A minibinder against a fungal cyanovirin-N domain

A tryptophan flanked by glycines sat in the middle of the site, on a strand of a cyanovirin-N domain-containing protein from Pleosporales. That protein was our target, and the binder was a 69-residue miniprotein. Every structure and every change in binding described here came from computer prediction, with nothing measured at the bench.

The target sequence: MKPTALLFLLAGTSSAWIVRNCRGNLQHNWQAGRCYNYDVGTSLMYQSNNGCQITFYEREDCTGVGWGSKSQEKCLALPNNLRIRGVRCDE

The starting binder: GRKFKKLEVRLDENGNPYFRVWAKDDDLYMRFTEEDLEELLEESGKKEEFEDLLKRDPKGVVYNFFILQ

In silico complex, binder last:
């Protein structure tokens, strides 16, 4: 009887998601549920196979005011060309 | 607590409330907590001005302080 070993392995995984700049020439492969620094401009696009929701922030630690979206593979930008420094994607 | 009842309130991943205000004509929404607002007002020195305007136009004041600056 060994079904519990598979459960331990699944509990250690989180959803992967992809962020790119809107030109598409920079890409990061990141994990859901973590804050990452994205300091390459005022806009981005993202993809998630599991459909996590992106939130992005001026602050690199993903605190304070944020902007959210579920629109994948679409160029998203902060209003007033504010710079994006923190991003995360949460299920 | 019902000063912002015209604003959409959601729970974050930890169950804490935050406000959601949709950007005009975009797929984006702004999210912030009461603590976020307090920090902004402390840094700007405009807390009394904001609180006075909040009584008169609670929807417009939030939008003007966060989105149209």
């Amino acid at each position: 009887m060994k079904p519990t070993a598979l459960l331990f392995l699944l509990a250690g995984t989180s959803s992967a998601w992809i962020v790119r700049n809107c030109r598409g020439n920079l890409q990061h492969n990141w994990q859901a549920g973590r804050c990452y620094n994205y300091d390459v401009g005022t806009s981005l696009m993202y993809q998630s196979n599991n459909g996590c929701q992106i939130t992005f922030y001026e602050r690199e630690d993903c605190t304070g005011v944020g902007w959210g979206s579920k629109s994948q593979e679409k160029c998203l930008a902060l209003p007033n060309n504010l710079r994006i420094r923190g991003v995360r994607c949460d299920e | 607590g019902r000063k912002f009842k015209k604003l959409e309130v959601r729970l974050d991943e930890n169950g804490n409330p935050y406000f959601r205000v949709w950007a005009k004509d975009d797929d984006l929404y702004m999210r912030f907590t009461e603590e976020d607002l307090e920090e902004l007002l402390e840094e700007s020195g405009k807390k009394e001005e904001f609180e006075d305007l909040l009584k008169r136009d609670p929807k417009g004041v939030v939008y003007n302080f966060f989105i149209l600056q």

In the starting model, the binder's third strand paired with the target's strand at Gly66 and Gly68, while binder Met30 rested against target Val65 and Trp67. A script chose the substitutions, all in the binder. Each mutant was compared with the working design, the best one up to that point.

Mutant 1 was D26G/D27E, in the loop before the third strand. Asp26 had no steady contact, while Asp27 made a backbone hydrogen bond to the target's Ser69, a hydrogen bond to Ser71 and a salt bridge with Lys74. The modelled interaction became much weaker. No reliable pose emerged, so we kept the starting design. Glycine may have loosened the loop, but the substitutions could not be judged separately.

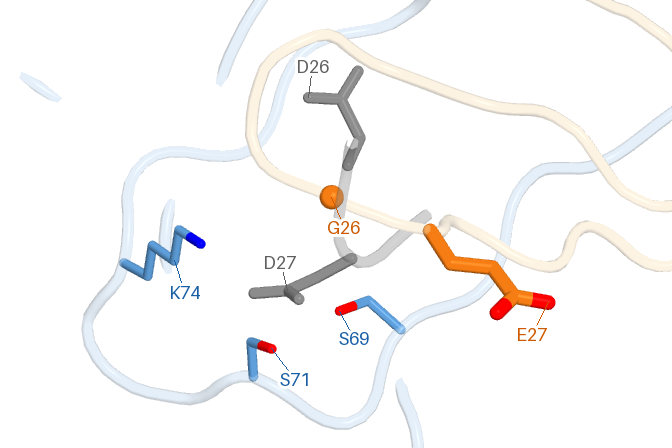
D26G/D27E overlaid on the earlier pose near target Ser69, Ser71 and Lys74, with old side chains gray, new ones orange and target residues blue. The close-ups each come from a single predicted structure, whose polar contacts are dashed; the description keeps to bonds found in a majority of the models.

Mutant 2 carried R2P/F32Y. Arg2, near the amino terminus, had no lasting contact, and Phe32, on the third strand, lay against the target's Val65. Here the predicted interaction weakened sharply, and the binder could not be placed with confidence. An added hydroxyl might suit that greasy contact poorly, though the proline could also have contributed.

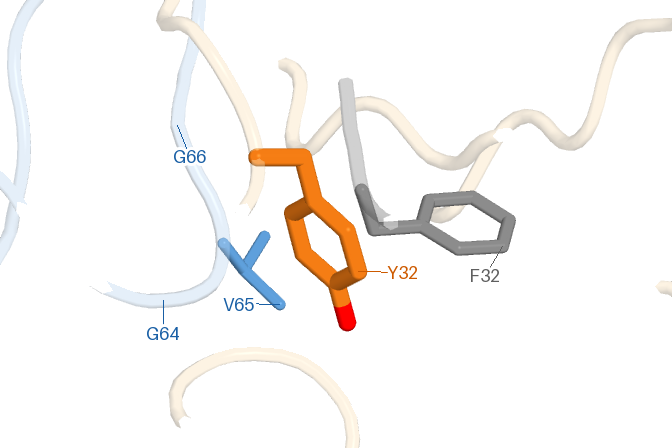
F32Y overlaid on the earlier pose, beside target Gly64, Val65 and Gly66.

Mutant 3 combined D27E/F32Y, changing both the aspartate that held the target's Ser69, Ser71 and Lys74 and the phenylalanine on its Val65. The result was a far weaker modelled interaction. With no dependable pose, we could not tell whether the longer acid, the hydroxyl or their combination was responsible.

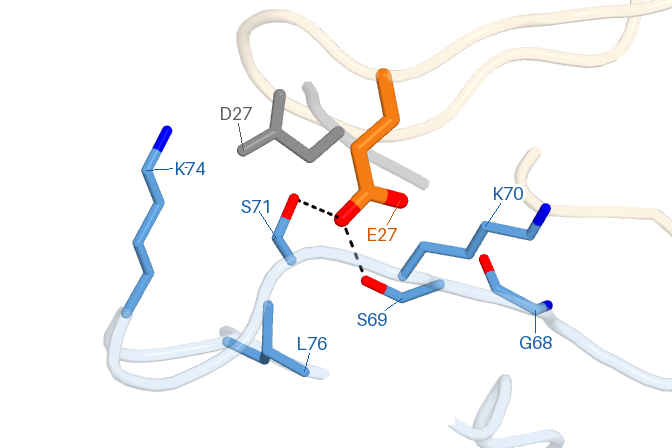
D27E with target Ser69, Lys70, Ser71 and Lys74.

Mutant 4 was D27N/L28F. Asp27 supplied the salt bridge to the target's Lys74, and Leu28, on the third strand, touched its Phe56. In the model, the interaction lost much of its strength, and the docking became uncertain. Asparagine cannot form a salt bridge and phenylalanine needs more room than leucine; either might have mattered.

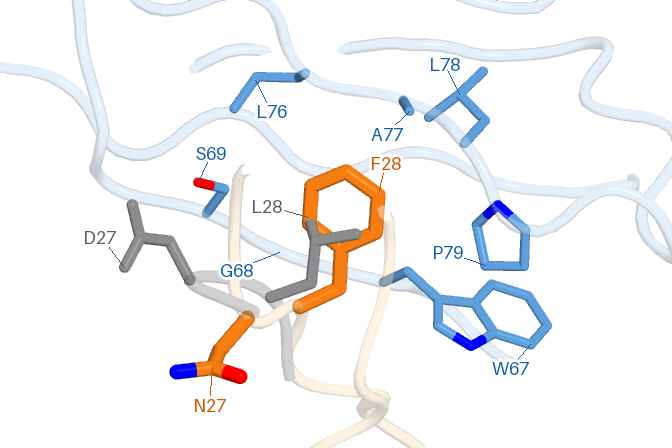
D27N/L28F near target Trp67, Ser69, Leu76 and Pro79.

Mutant 5, E39K/E43K, reversed two charges on the first helix, where neither glutamate touched the target consistently. The modelled interaction came out much weaker, with no convincing pose. Direct contacts did not explain this. Perhaps the added positive charge disturbed the helix or repelled basic groups on the target.

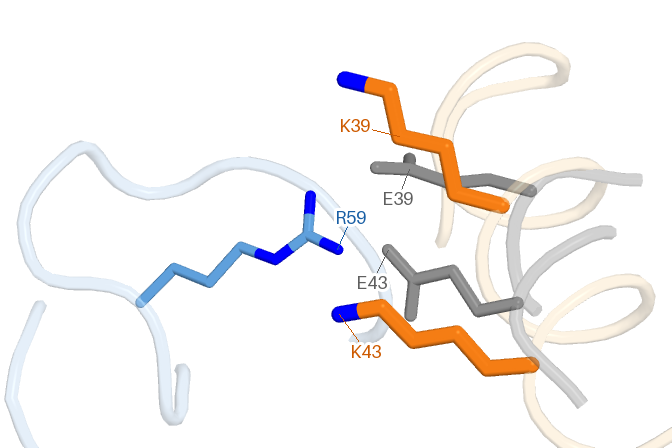
E39K/E43K overlaid on the earlier pose, with target Arg59.

Mutant 6 was Y29R/L68Y. Tyr29, on the third strand, hydrogen-bonded to the target's Gln53, lay over Gly68 and paired with that glycine's backbone. Leu68, on the third helix, only grazed the target's Asn80. Predicted binding weakened greatly, and no pose could be trusted. A flat ring fits well over a glycine, and flexible arginine may have been a poor replacement, although L68Y was not tested apart.

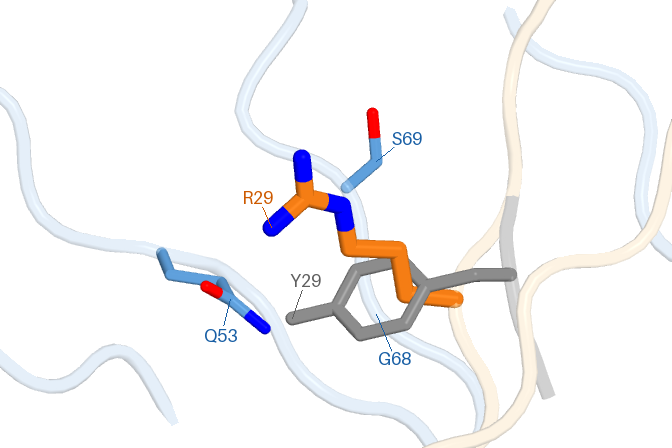
Y29R beside target Gln53, Gly68 and Ser69.

Mutant 7 brought D27K/R31E. Asp27 was paired with the target's Lys74, while Arg31, on the third strand, lay across its Thr55 and Gly66 and shared backbone hydrogen bonding with the latter. We saw a much weaker modelled interaction and no settled pose. Lysine may have repelled Lys74, and the shorter glutamate may have covered the strand less well.

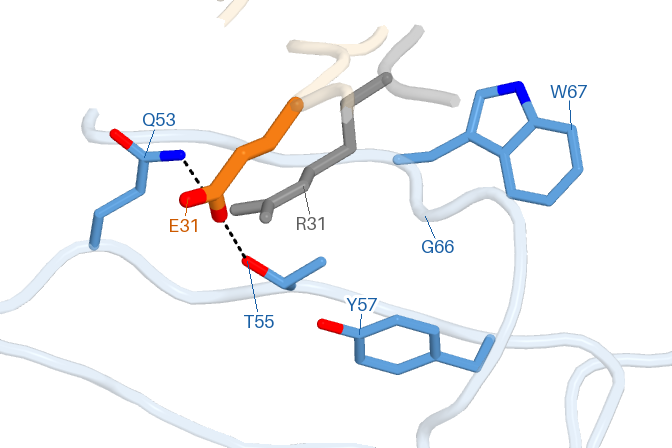
R31E with target Gln53, Thr55, Tyr57 and Gly66.

Mutant 8 was D27H/Q69I. Asp27 had its polar contacts with the target's Ser69, Ser71 and Lys74, whereas the binder's terminal Gln69 just brushed target Asn80. The computed interaction was far weaker, and the binder's position was left in doubt. Histidine would have given up the charge pairing, a plausible but unproven cause.

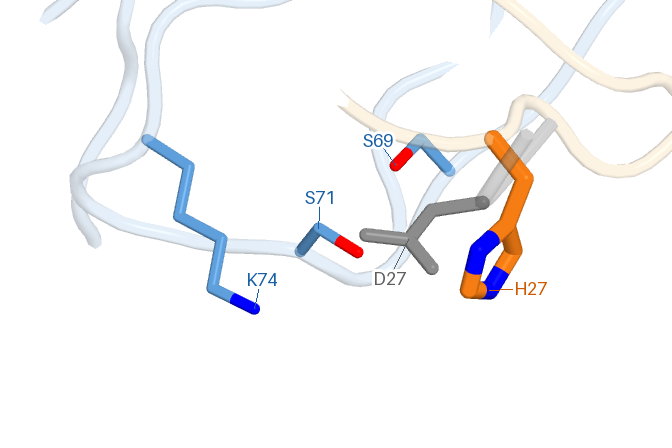
D27H near target Ser69, Ser71 and Lys74.

Mutant 9, Y29Q/Q69L, replaced the tyrosine that met the target's Gln53 and Gly68, along with the terminal glutamine at the fringe of its Asn80. A large drop in modelled strength followed, without a credible pose. Glutamine could still hydrogen-bond, so the missing ring was a reasonable suspect, though position 69 had changed too.

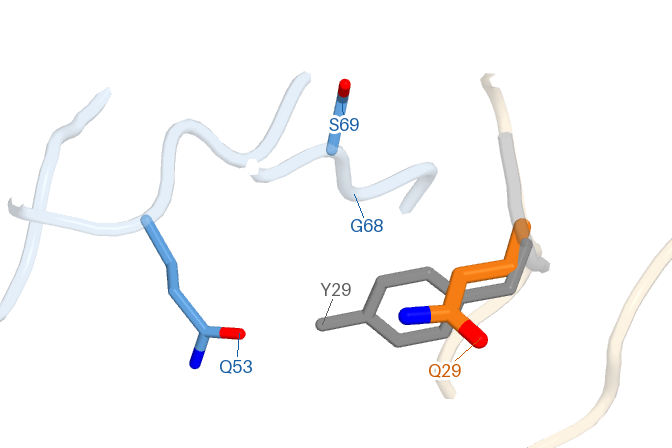
Y29Q beside target Gln53, Gly68 and Ser69.

Mutant 10 was D27E/V61A. Asp27 bonded to the target's Ser69, Ser71 and Lys74, and Val61, on the third helix, had no steady partner on the target. The modelled interaction grew much stronger, and this became the working design. Glu27 kept those bonds and also packed against Lys74, while Ala61 stayed out of contact. The binder's Phe4, Trp22 and Tyr29 gained contacts with target Trp67, Lys70 and Ser69, respectively, and its Leu28 left target Phe56. Extra reach may have helped, but D27E had also appeared in mutants 1 and 3, so its effect probably depended on its companion, and V61A may have mattered through the fold.

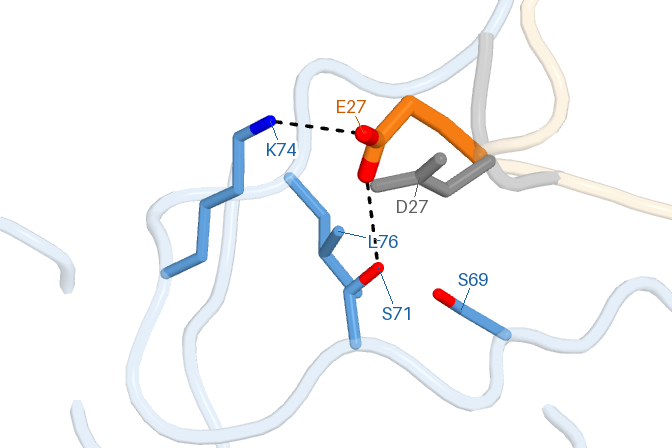
D27E with target Ser69, Ser71, Lys74 and Leu76.

Mutant 11 added D26G/N64Y. Neither Asp26 in the loop nor Asn64 on the third helix regularly touched the target. The interaction was predicted to be much weaker, and we set the pair aside. The new residues made no steady contacts either, but binder Glu27 stopped packing against target Lys74, and binder Phe32 left target Val65. This suggested an indirect effect on the binder's shape.

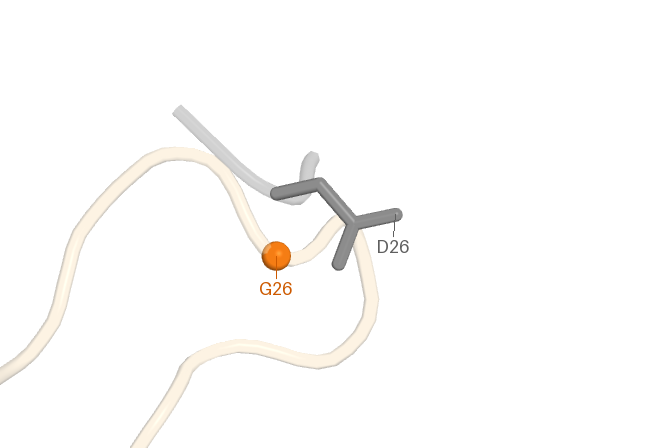
D26G, with no target residue near enough to be drawn.

Mutant 12 was L28N/L41M. Leu28 now rested against the target's Trp67 and Pro79, while Leu41, on the first helix, had no lasting contact. The modelled interaction got stronger, and both substitutions entered the working design. Asn28 hydrogen-bonded to target Ser69, and Met41 made no steady contact. Binder Asp26 and Glu27 gained backbone hydrogen bonds with target Lys70, and Tyr29 packed against target Gln53. Meanwhile, binder Phe4, Glu27 and Phe32 lost their packing on target Trp67, Lys74 and Val65, respectively. Closer polar pairing along the loop seemed to outweigh those losses, though neither substitution was isolated.

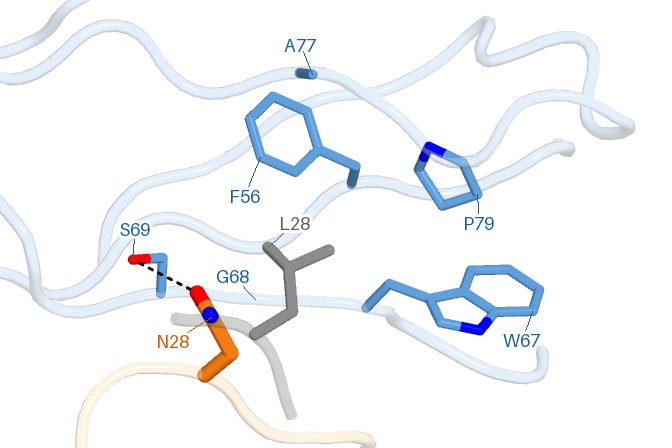
L28N among target Phe56, Trp67, Ser69 and Pro79.

Mutant 13 carried M30W/L40M. Met30, on the third strand, lay against the target's Trp67, and Leu40, on the first helix, against its Val65. The modelled interaction weakened greatly. Yet Trp30 touched target Val65, Trp67 and Leu82, Met40 still reached Val65, and binder Asn28 gained packing on Trp67. The contacts therefore did not explain the loss, although the bulky ring may have strained the fit.

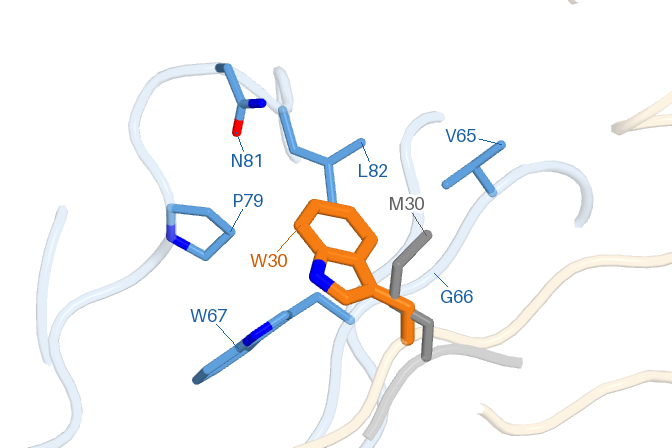
M30W with target Val65, Trp67, Pro79 and Leu82.

Mutant 14 was E27Q/D36E. Glu27 made backbone hydrogen bonds with the target's Ser69 and Lys70, packed against Lys70 and hydrogen-bonded to Ser71. Asp36, on the first helix, touched the target's Gly64 and Val65. The strength of the modelled interaction was essentially unchanged, and the working design stayed. Gln27 kept the backbone bonds and Lys70 packing but merely rested against Ser71, and binder Asp26 lost its bond to Lys70. Glu36 left Val65 but touched Gly64 and hydrogen-bonded to its backbone. Charge at position 27 seemed dispensable by now, unless Glu36 had offset a loss.

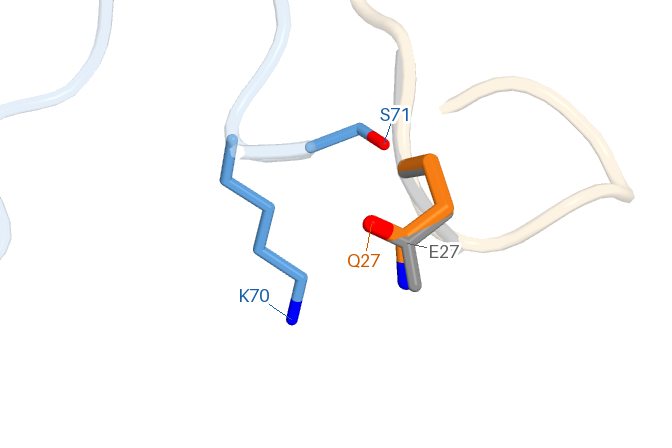
E27Q beside target Lys70 and Ser71.

Mutant 15 was Y29N/F32Y. Tyr29 now covered the target's Gln53, Gly68 and Ser69, hydrogen-bonded to Thr55 and the Ile54 backbone, and paired with Gly68. Phe32 only skimmed the target's Val65. The prediction showed a far weaker interaction and no reliable pose. Asparagine was probably too small to fill the tyrosine's role, but F32Y had also accompanied earlier losses.

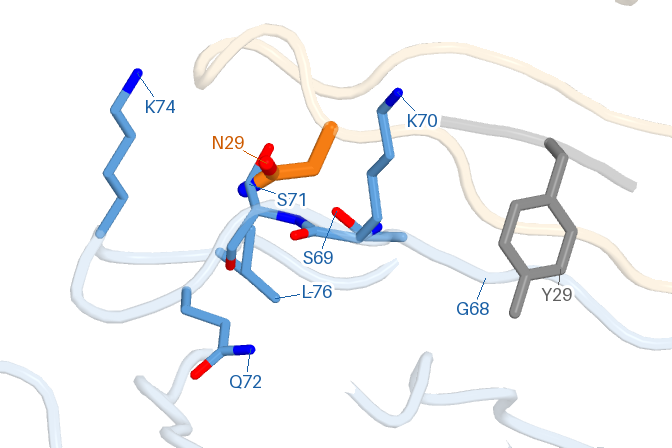
Y29N overlaid on the earlier pose, near target Gly68, Ser69 and Lys70.

Mutant 16 was E27T/L40E. Glu27 engaged the target's Ser69, Lys70 and Ser71, and Leu40 sat on its Val65. The modelled interaction fell to a much weaker level. Thr27 kept the backbone bond with Lys70 and touched Ser71, but lost the hydrogen bonds to both serines and the packing on Lys70. Glu40 had no steady contact. A short, branched residue in the loop and a charge facing valine were both plausible causes.

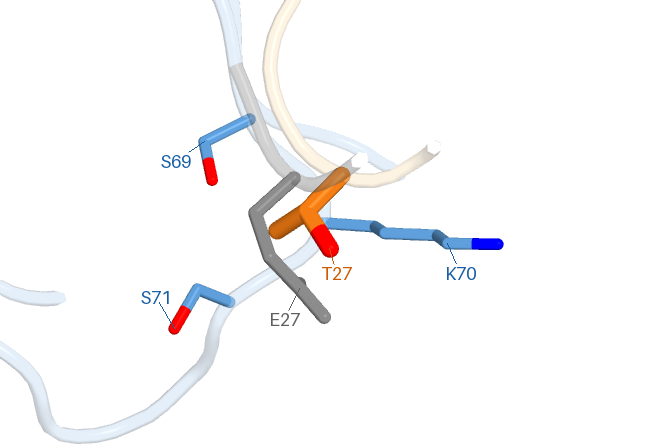
E27T with target Ser69, Lys70 and Ser71.

The best design overall was mutant 12, carrying D27E/L28N/L41M/V61A. Its modelled interaction was much stronger than the starting design's, and its interface was predicted with confidence.

The final sequence: GRKFKKLEVRLDENGNPYFRVWAKDDENYMRFTEEDLEELMEESGKKEEFEDLLKRDPKGAVYNFFILQ

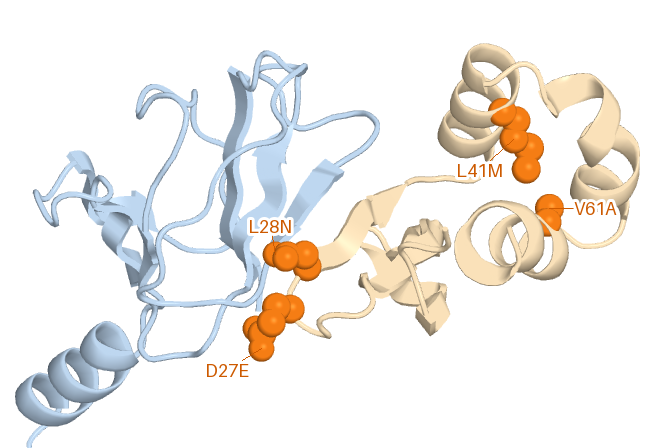
The final complex, with the target pale blue, the binder pale orange and side chains that differ from the start as orange spheres.

What did this target want? Since substitutions always came in pairs, the lessons were inferences. The predictions favored a binder strand paired with target Gly66 and Gly68, with tyrosine at binder position 29 spanning target Gln53 to Ser69 and a long arginine at 31 lying over Thr55. Toward the target's Ser69–Ser71 loop, they favored polar residues: glutamate, or possibly glutamine, at 27 and asparagine at 28. Moderately sized hydrophobic residues suited the rest, with binder Met30 on target Trp67 and Leu40 on Val65, beside binder Asp36 on target Gly64. Around the edges, binder Glu13, Arg20 and Trp22 met target Arg88, Gln53 and Lys70, respectively, though none was varied.

The predictions argued against replacing binder Tyr29 or reversing the charge at 27 or 31. They also disfavored mutants with glycine at 26, tryptophan at 30, tyrosine at 32, glutamate at 40, or lysines at 39 and 43.